Substitutions in an antibody Fv directed at a DUF1330 domain protein

The binder covered a largely helical surface, with an adjoining loop, on a DUF1330 domain-containing protein from Actinomycetes. This surface mixed acidic side chains with small and branched hydrophobic ones. All structures and binding outcomes described here were computed, and none came from an assay.

Target sequence: MAKGYWVSVYPAISGPERLTAYDKLAGAAVQAGGGRVLSVGGRVVAHEAGITQRVVLIEFDSFEQAVAAYESEAYQKALVALPDSFERDFRIVEGVERDFRIIGGVY

Starting Fv: VH: EVQLVESGGGLVQPDGSLRLSCAVSGYKVKHISYLNWIRQTPGKGLEWVASVDSNRTITYNPSVKGRITISRDGSKNTFYLQMNSLRAEDTAVYYCAKGSYFLKPISFDVWGQGTLVTVSS VL: DIQLTQSPSSLSASVGDRVTITCRASKSISKNGKIYLNWYQQKPGRAPKLLIYAASKLQSGVPSRFSGSGSGTHFTLTISSLQPEDFATYYCQQSLSTPYTFGQGTKVEIK

Predicted structure:
């Protein structure tokens, strides 16, 4: 079964302490939703339209599980704590099938 | 818990206008995957009116062609239905409802209590 | 538009009865292994309440005596042992394509 992913890119952050309540609640919600953190605040190299701001990457066992985790009561409560000034580029993305040989697509 | 509360219904003359409000508590309106308006006429069943998804794409039932507008106010955590050029067939109880995920299908998993709109003849 | 037709339009039943309601769609609402049929319960003066989604999946908090089945154009809602609180009107609804549509309803009354 193909994995599901959260990809979240933050804007330039003013007052990062304002994320503390969100981070605590979101971490618990992600764990309860079966999410596996792949990257949180690591180094970023940006090209073209990319920006060097905070990126979060989380893996779920399926696309449906990734969407359900976002819609969960626990995560939705975490989102209440996220200030509106932190409007993210947030995407939920379906991965490729495991054992898919060569992707017949574009790189 | 997420709760939805409609308001703004009432008596309106034909060709009149009315704005319905759906106040959302427990969640932020901008993070809800689908927000919907559904109406129910006396003696008739349920009719879907309009939806907005999380990407701000709006879809309308053809039966309301060009007579309605949907908007949101994040500062008030409220979702609106503006209705214009009202007709007798628009008389109904109007519900707002939250849609569930899973791409499609959309299911309407949380509903408000409804607000009555009466278009006098 | 996809029309949904429920049968019967009404029925009378006693507490403890097994009740079956059908919903027929004017075209298939199954696509790519997904089924776009939901069931709702509505009591007078109240908003509809989601019972079943994706034809057969039970919404959280709904008693297990409710079940759904079907695919394509033919769907059923079953109440295995009717309880006093189950006397209501039941609606099917499709979410495959806009306009999303509802069945005309089935009223379940006490005998």
């Amino acid at each position: 079964m193909a994995k599901g992913y959260w990809v979240s890119v933050y804007p330039a952050i003013s007052g990062p302490e304002r994320l503390t309540a969100y981070d605590k609640l979101a971490g618990a919600a992600v764990q309860a939703g079966g999410g596996r953190v792949l990257s949180v605040g690591g180094r970023v190299v940006a090209h073209e339209a990319g920006i060097t701001q905070r990126v979060v990457l989380i893996e779920f066992d399926s696309f449906e599980q990734a969407v359900a985790a976002y819609e969960s009561e626990a995560y939705q409560k975490a989102l209440v704590a996220l200030p509106d000034s932190f409007e993210r580029d947030f995407r939920i993305v379906e991965g490729v099938e495991r054992d898919f040989r060569i992707i017949g697509g574009v790189y | 818990e997420v709760q939805l509360v409609e308001s703004g219904g009432g008596l309106v003359q034909p060709d009149g206008s009315l704005r319905l409000s759906c106040a959302v508590s427990g969640y932020k309106v901008k993070h809800i995957s689908y927000l919907n308006w559904i109406r129910q006429t006396p003696g008739k069943g349920l009719e879907w009116v309009a939806s907005v998804d999380s990407n701000r794409t709006i879809t309308y039932n053809p039966s309301v062609k060009g007579r309605i507008t949907i908007s949101r106010d994040g500062s008030k955590n409220t979702f609106y239905l503006q209705m214009n050029s009202l007709r007798a067939e628009d008389t109904a109880v109007y519900y707002c409802a939250k849609g569930s995920y899973f791409l499609k299908p959309i299911s309407f998993d949380v509903w408000g209590q409804g607000t009555l709109v009466t278009v006098s003849s | 538009d996809i029309q949904l037709t429920q049968s019967p339009s009404s029925l009378s039943a006693s507490v403890g009865d097994r009740v079956t309601i059908t919903c027929r769609a004017s075209k298939s609402i199954s696509k790519n292994g997904k089924i776009y049929l939901n069931w709702y319960q509505q009591k007078p003066g109240r908003a509809p309440k989601l019972l079943i989604y994706a034809a057969s999946k039970l919404q959280s908090g709904v008693p297990s005596r409710f079940s759904g089945s079907g695919s394509g154009t033919h769907f059923t809602l079953t109440i295995s042992s009717l309880q006093p609180e189950d006397f209501a009107t039941y609606y099917c609804q499709q979410s495959l394509s806009t306009p999303y549509t509802f069945g005309q309803g089935t009223k379940v009354e006490i005998k």

Binder residues are labelled HC (heavy chain) or LC (light chain), and unlabelled residues belong to the target. Numbering is sequential along each chain and follows no antibody scheme. At the outset, HC CDR-H1 reached Tyr70, Glu71, Glu73, Gln76 and the stretch from Leu79 to Asp84, while CDR-H3 lay against Glu64, Val67, Ala68 and Glu71. Each mutant was built from and compared with the best design so far, termed the reference.

(1) The combination of HC H31Y, Y101I and F102A was likely an improvement. HC Tyr31 kept the histidine's packing on Leu79 without its hydrogen bonds to Tyr70 and Gln76. HC Ile101, like the tyrosine, packed on Val67 and hydrogen-bonded to Glu71 through its backbone. HC Ala102 exchanged Glu64 packing for Val67, kept Ala68 and added a backbone bond to Glu71. Smaller side chains may have let the loop approach the helix, although no substitution could be credited alone. This mutant became the reference.

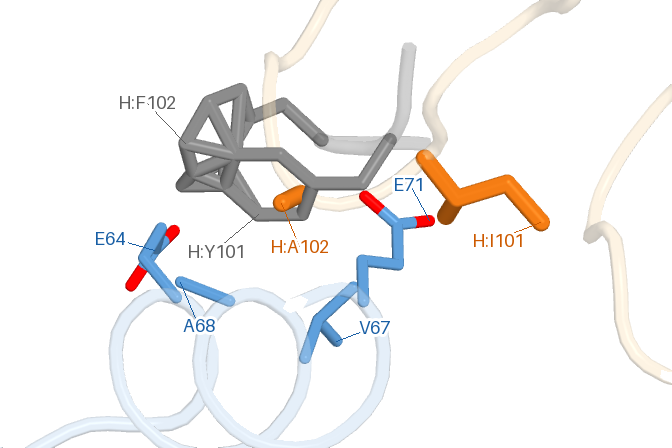
HC F102A and Y101I beside Glu64, Val67, Ala68 and Glu71, with old side chains gray, new ones orange and target residues blue. Only one of the repeated predictions is pictured each time, with dashes for its possible hydrogen bonds; the description keeps to bonds found in a majority of the models.

(2) With HC G26R and Y31P, predicted affinity fell sharply. HC Gly26 had grazed Val80 and HC Tyr31 had packed on Leu79, but the mutant could not be placed reliably. Replacing a flexible glycine and introducing a rigid proline could each have distorted CDR-H1.

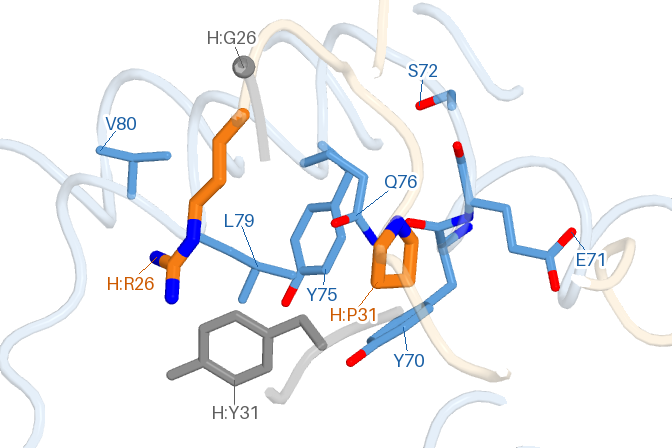
HC Y31P and G26R overlaid on the earlier pose, near Gln76, Leu79 and Val80.

(3) For HC Y31F with I101Y, computed binding was much lower, and no dependable complex emerged. The original residues had packed on Leu79 and Val67, respectively. Since the starting design had accommodated HC Tyr101, the lost hydroxyl at HC 31 or the combination may have mattered.

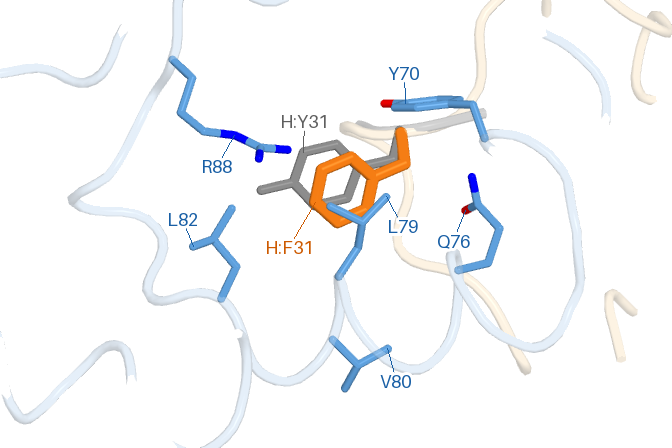
HC Y31F overlaid on the earlier pose, near Tyr70, Gln76 and Leu79.

(4) The expected effect of HC A102G, HC K104Q and LC K34N on affinity was strongly detrimental. The substitutions removed the methyl group that packed on Val67 and Ala68, a salt bridge to Glu64, and a lysine that brushed Glu64. The pose became uncertain, perhaps through lost packing or weaker attraction to this acidic surface.

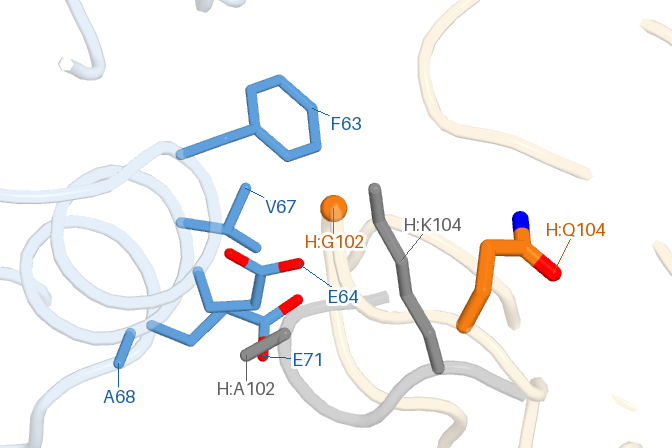
HC A102G and K104Q overlaid on the earlier pose, near Glu64, Val67 and Ala68.

(5) According to the prediction, the HC I58K and L103Y mutant bound better than the reference. Neither original residue had touched the target consistently, nor did HC Lys58. HC Tyr103, however, packed on Ala68, whose small side chain plausibly left room for a ring, and HC Lys30 gained a hydrogen bond to the Phe86 backbone. The added positive charge may also have helped. Both substitutions were carried forward.

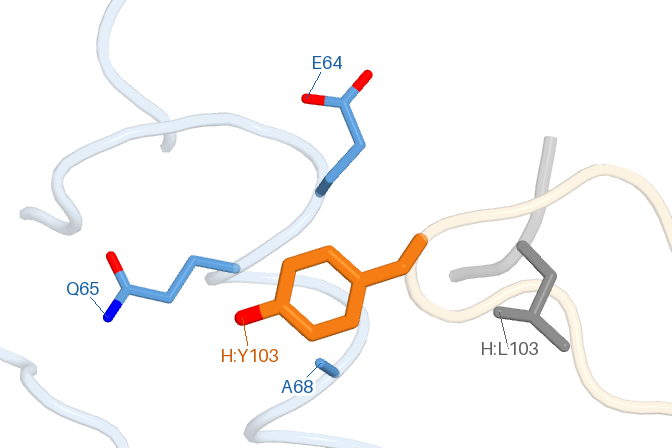
HC L103Y beside Glu64, Gln65 and Ala68.

(6) HC S33K was likely a major setback. The serine had hydrogen-bonded to Glu71, whereas the mutant had no trustworthy pose. Despite its complementary charge, lysine was probably too long for a site suited to a short hydroxyl side chain.

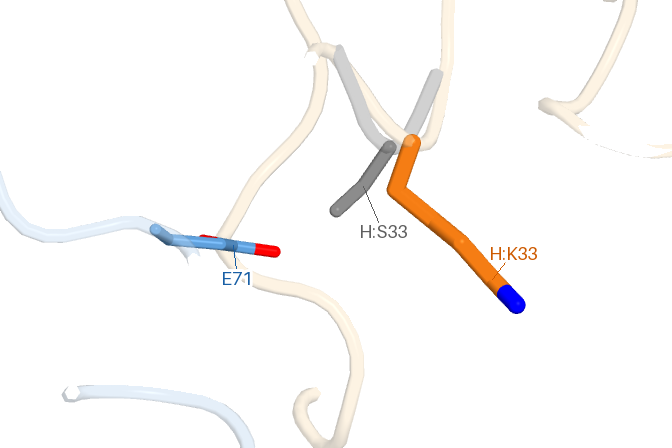
HC S33K overlaid on the earlier pose, near Glu71.

(7) With HC A102L and Y103L, modelled affinity fell. HC Leu102 packed on Val67 and Ala68 but lacked the alanine's backbone bond to Glu71, and HC Leu103 packed on Glu64 instead of Ala68. HC Tyr27 gained packing on Glu73. The extra hydrophobic contact apparently did not compensate for the lost bond and ring.

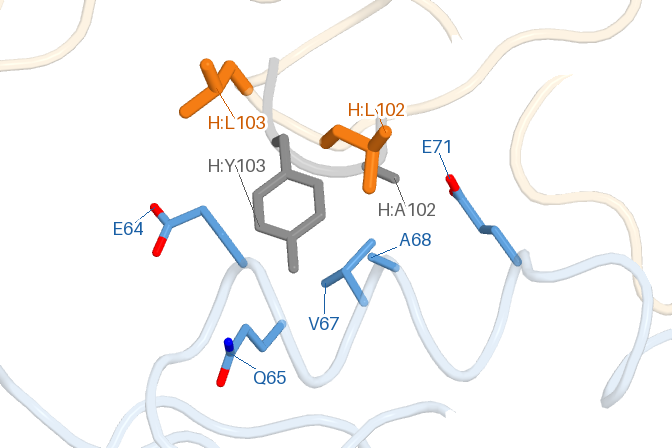
HC A102L and Y103L beside Glu64, Val67, Ala68 and Glu71.

(8) For HC Y31H, I101P and A102L, predicted binding was far lower. HC His31 kept Leu79 packing but lost the backbone bond to Gln76 that the tyrosine now made. HC Pro101, lacking an amide hydrogen, merely packed on Glu71, and HC Leu102 only skimmed Val67. Both backbone bonds to Glu71 disappeared, as did the bond from HC Ser100, suggesting that CDR-H3 had lost its anchorage. HC Lys28 and Lys30 also lost bonds to the Val80 and Phe86 backbones, although the latter gained a salt bridge to Asp84.

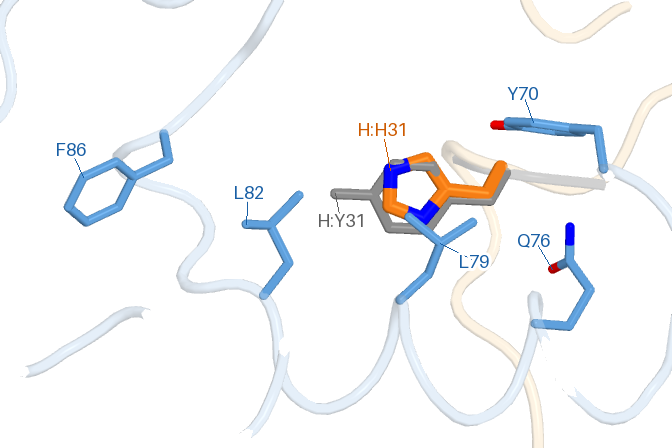
HC Y31H beside Tyr70, Gln76 and Leu79.

(9) The computed effect of HC Y31H with Y103L was detrimental. HC His31 preserved the Gln76 and Leu79 contacts and added a hydrogen bond to Tyr70. However, HC Leu103 made no lasting contact, HC Ile101 left Val67, and HC Lys30 lost its bond to Phe86. One new polar contact seemingly could not offset these losses.

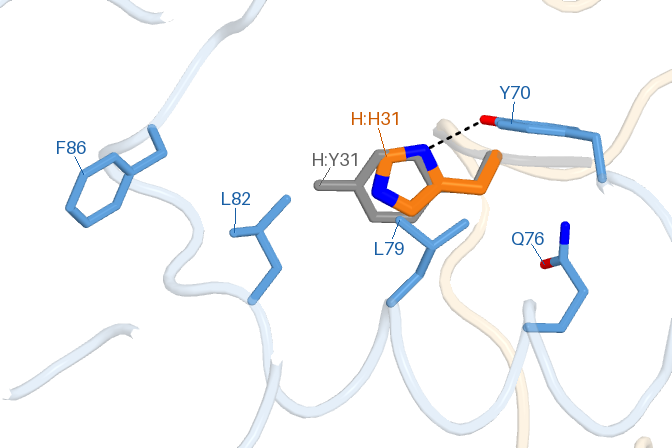
HC Y31H beside Tyr70, Gln76, Leu79 and Phe86.

(10) The HC G26N, S100T and A102V mutant was predicted to bind far worse than the reference, and its placement was unreliable. HC Gly26 had lain at the edge of Val80, while HC Ser100 and Ala102 had both bonded to Glu71. Two β-branched side chains may have crowded that glutamate, although the asparagine's contribution remained unknown.

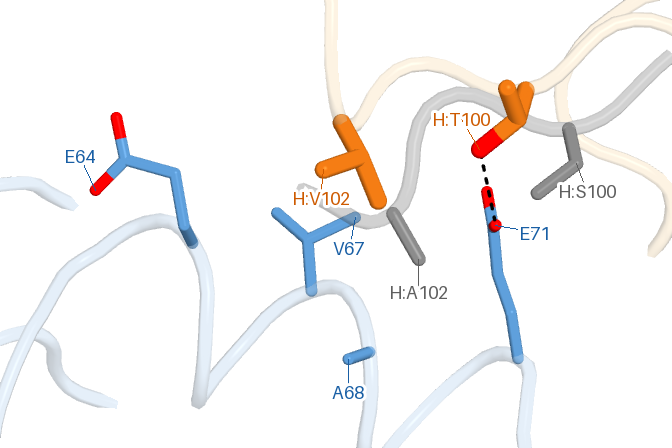
HC A102V and S100T beside Val67, Ala68 and Glu71.

(11) HC Y31H, A102V and Y103L together were likely a severe setback. HC His31 again bonded to Tyr70, and HC Lys30 again lost Phe86. HC Val102 gave up Ala68 packing and the Glu71 bond for glancing contacts, and HC Leu103 only brushed Glu64. Valine alone distinguished this mutant from the ninth, whose loss was smaller, suggesting that HC 102 had little room for branching.

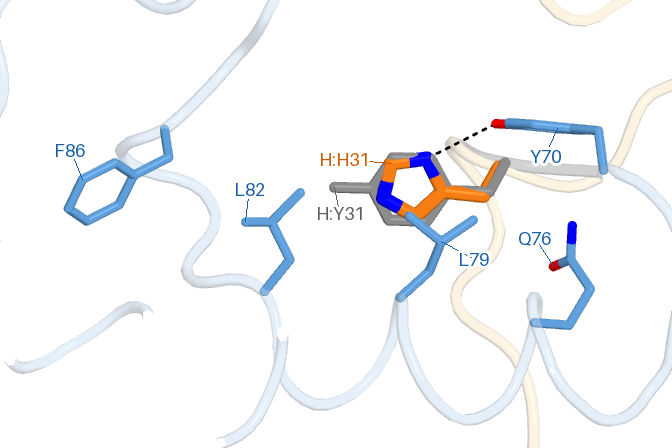
HC Y31H beside Tyr70, Gln76, Leu79 and Leu82.

(12) With HC I106L, predicted affinity rose. Neither side chain touched the target consistently, but HC Tyr27 gained packing on Glu73 and HC Ala102 on Glu71. The effect was presumably indirect, perhaps a change in how CDR-H3 was supported. This mutant became the reference.

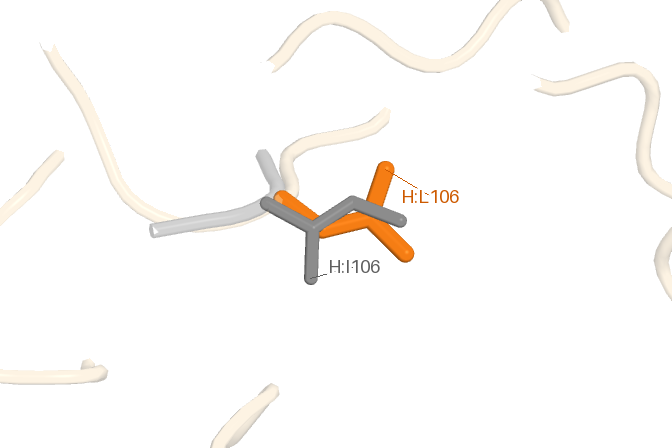
HC I106L, with no target residue close enough to be drawn.

(13) For HC Y31M, S100R and A102K, expected binding was much lower, with no credible pose. The original residues had engaged Gln76 and Leu79 from CDR-H1, and Ala68 and Glu71 from CDR-H3. Two long cations probably could not fit where serine and alanine had approached Glu71, and the methionine's share was unresolved.

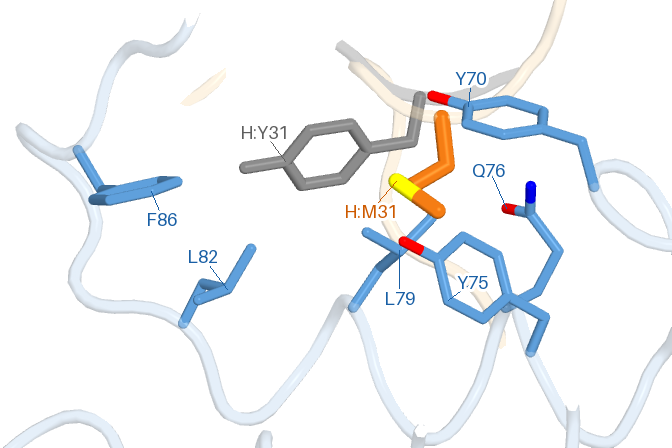
HC Y31M overlaid on the earlier pose, near Tyr70, Gln76 and Leu79.

(14) The modelled effect of HC S100R alone was strongly detrimental. Arginine scarcely reached Glu71, to which serine had hydrogen-bonded. HC Lys30 also lost its bonds to the Asp84 and Phe86 backbones and its salt bridge to Glu87. Excess bulk at this one position thus appeared to disturb distant parts of the interface.

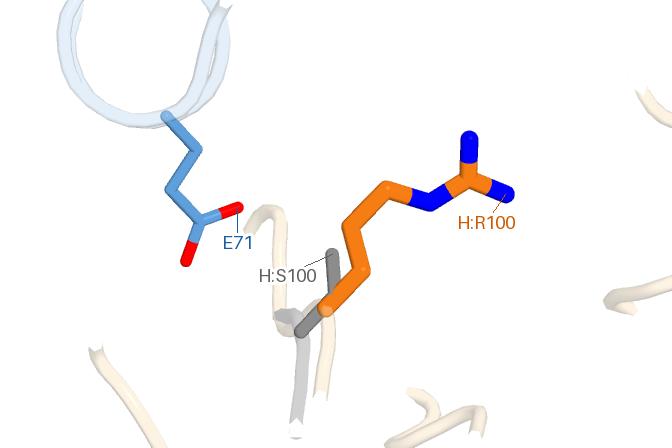
HC S100R beside Glu71.

(15) According to the prediction, the HC I32Q and S100N mutant bound far worse than the reference, leaving its pose in doubt. HC Ile32 had only grazed Gln76 but may have supported CDR-H1. Asparagine can donate hydrogen bonds, yet perhaps could not reproduce the serine's geometry at Glu71.

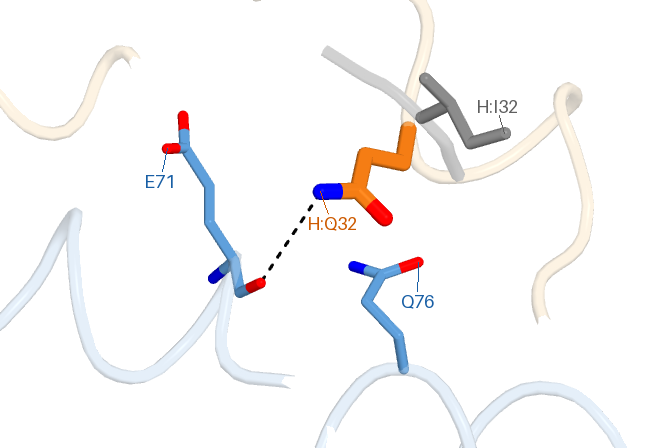
HC I32Q beside Glu71 and Gln76.

(16) The combination of HC K30H, Y31V and I101K was likely a large setback, and it yielded no reliable complex. Histidine lacked the reach and charge with which HC Lys30 had engaged Asp84, Phe86 and Glu87. Valine offered less surface to Leu79, and lysine replaced the hydrophobic partner of Val67. Any of these could have contributed.

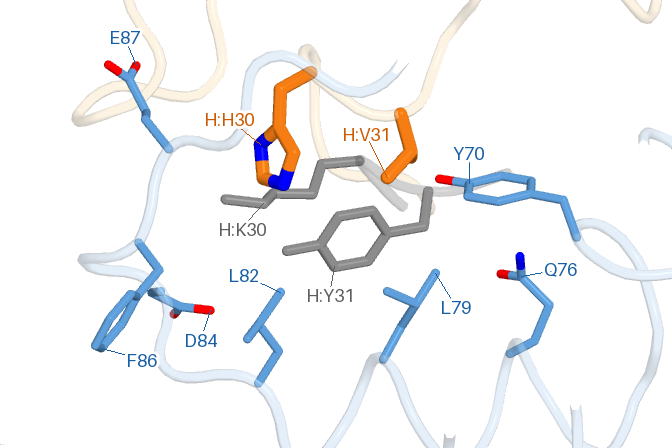
HC Y31V and K30H beside Leu79, Asp84, Phe86 and Glu87.

(17) With HC Y27I, computed affinity fell steeply, and the binder could not be positioned with confidence. The tyrosine had packed on Glu73 and Gln76. A flat ring probably covered these long polar side chains better than a shorter, branched one could.

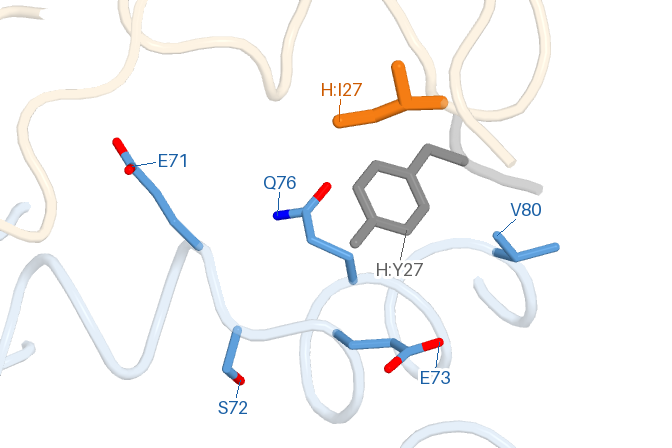
HC Y27I beside Glu73, Gln76 and Val80.

(18) For HC Y31W, predicted binding was far lower, without a dependable pose. The tyrosine had packed on Leu79 and bonded to Gln76 through its backbone. The indole may have been too broad, or the phenolic hydroxyl may have mattered in a way the contacts did not reveal.

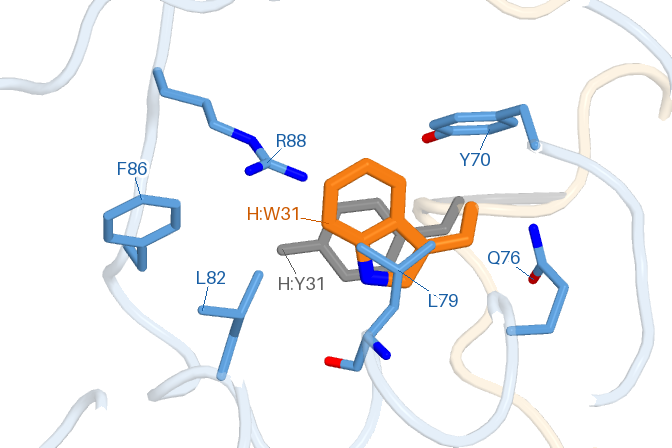
HC Y31W overlaid on the earlier pose, near Tyr70, Gln76, Leu79 and Phe86.

The twelfth mutant was the best overall, carrying HC H31Y, I58K, Y101I, F102A, L103Y and I106L with an unchanged LC. Its interface was modelled with confidence, and it was predicted to bind far better than the starting Fv.

Final Fv: VH: EVQLVESGGGLVQPDGSLRLSCAVSGYKVKYISYLNWIRQTPGKGLEWVASVDSNRTKTYNPSVKGRITISRDGSKNTFYLQMNSLRAEDTAVYYCAKGSIAYKPLSFDVWGQGTLVTVSS VL: DIQLTQSPSSLSASVGDRVTITCRASKSISKNGKIYLNWYQQKPGRAPKLLIYAASKLQSGVPSRFSGSGSGTHFTLTISSLQPEDFATYYCQQSLSTPYTFGQGTKVEIK

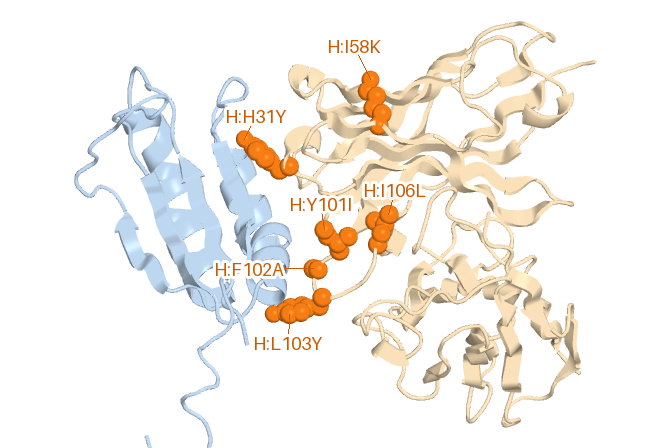
The final complex, with the target pale blue, the binder pale orange and side chains that differ from the start as orange spheres.

Overall, the predictions favored a close approach to Glu71, with hydrogen bonds from short serines at HC 33 and 100 and from the backbone of HC Ile101 and Ala102. Hydrophobic packing flanked this centre, with HC Ile101 on Val67, HC Ala102 on Ala68, and HC Tyr103 across Glu64, Gln65 and Ala68. Tyrosine was also preferred at HC 27, against Glu73 and Gln76, and at HC 31, against Leu79, while leucine at HC 106 helped without direct contact. Long cations suited the acidic loop, where HC Lys28 paired with Asp84 and HC Lys30 and Arg56 with Glu87, although none was tested alone. The predictions disfavored such cations at HC 33 and 100, branching at HC 102, isoleucine at HC 27 and tryptophan at HC 31, as well as combinations that placed proline in the contacting loops.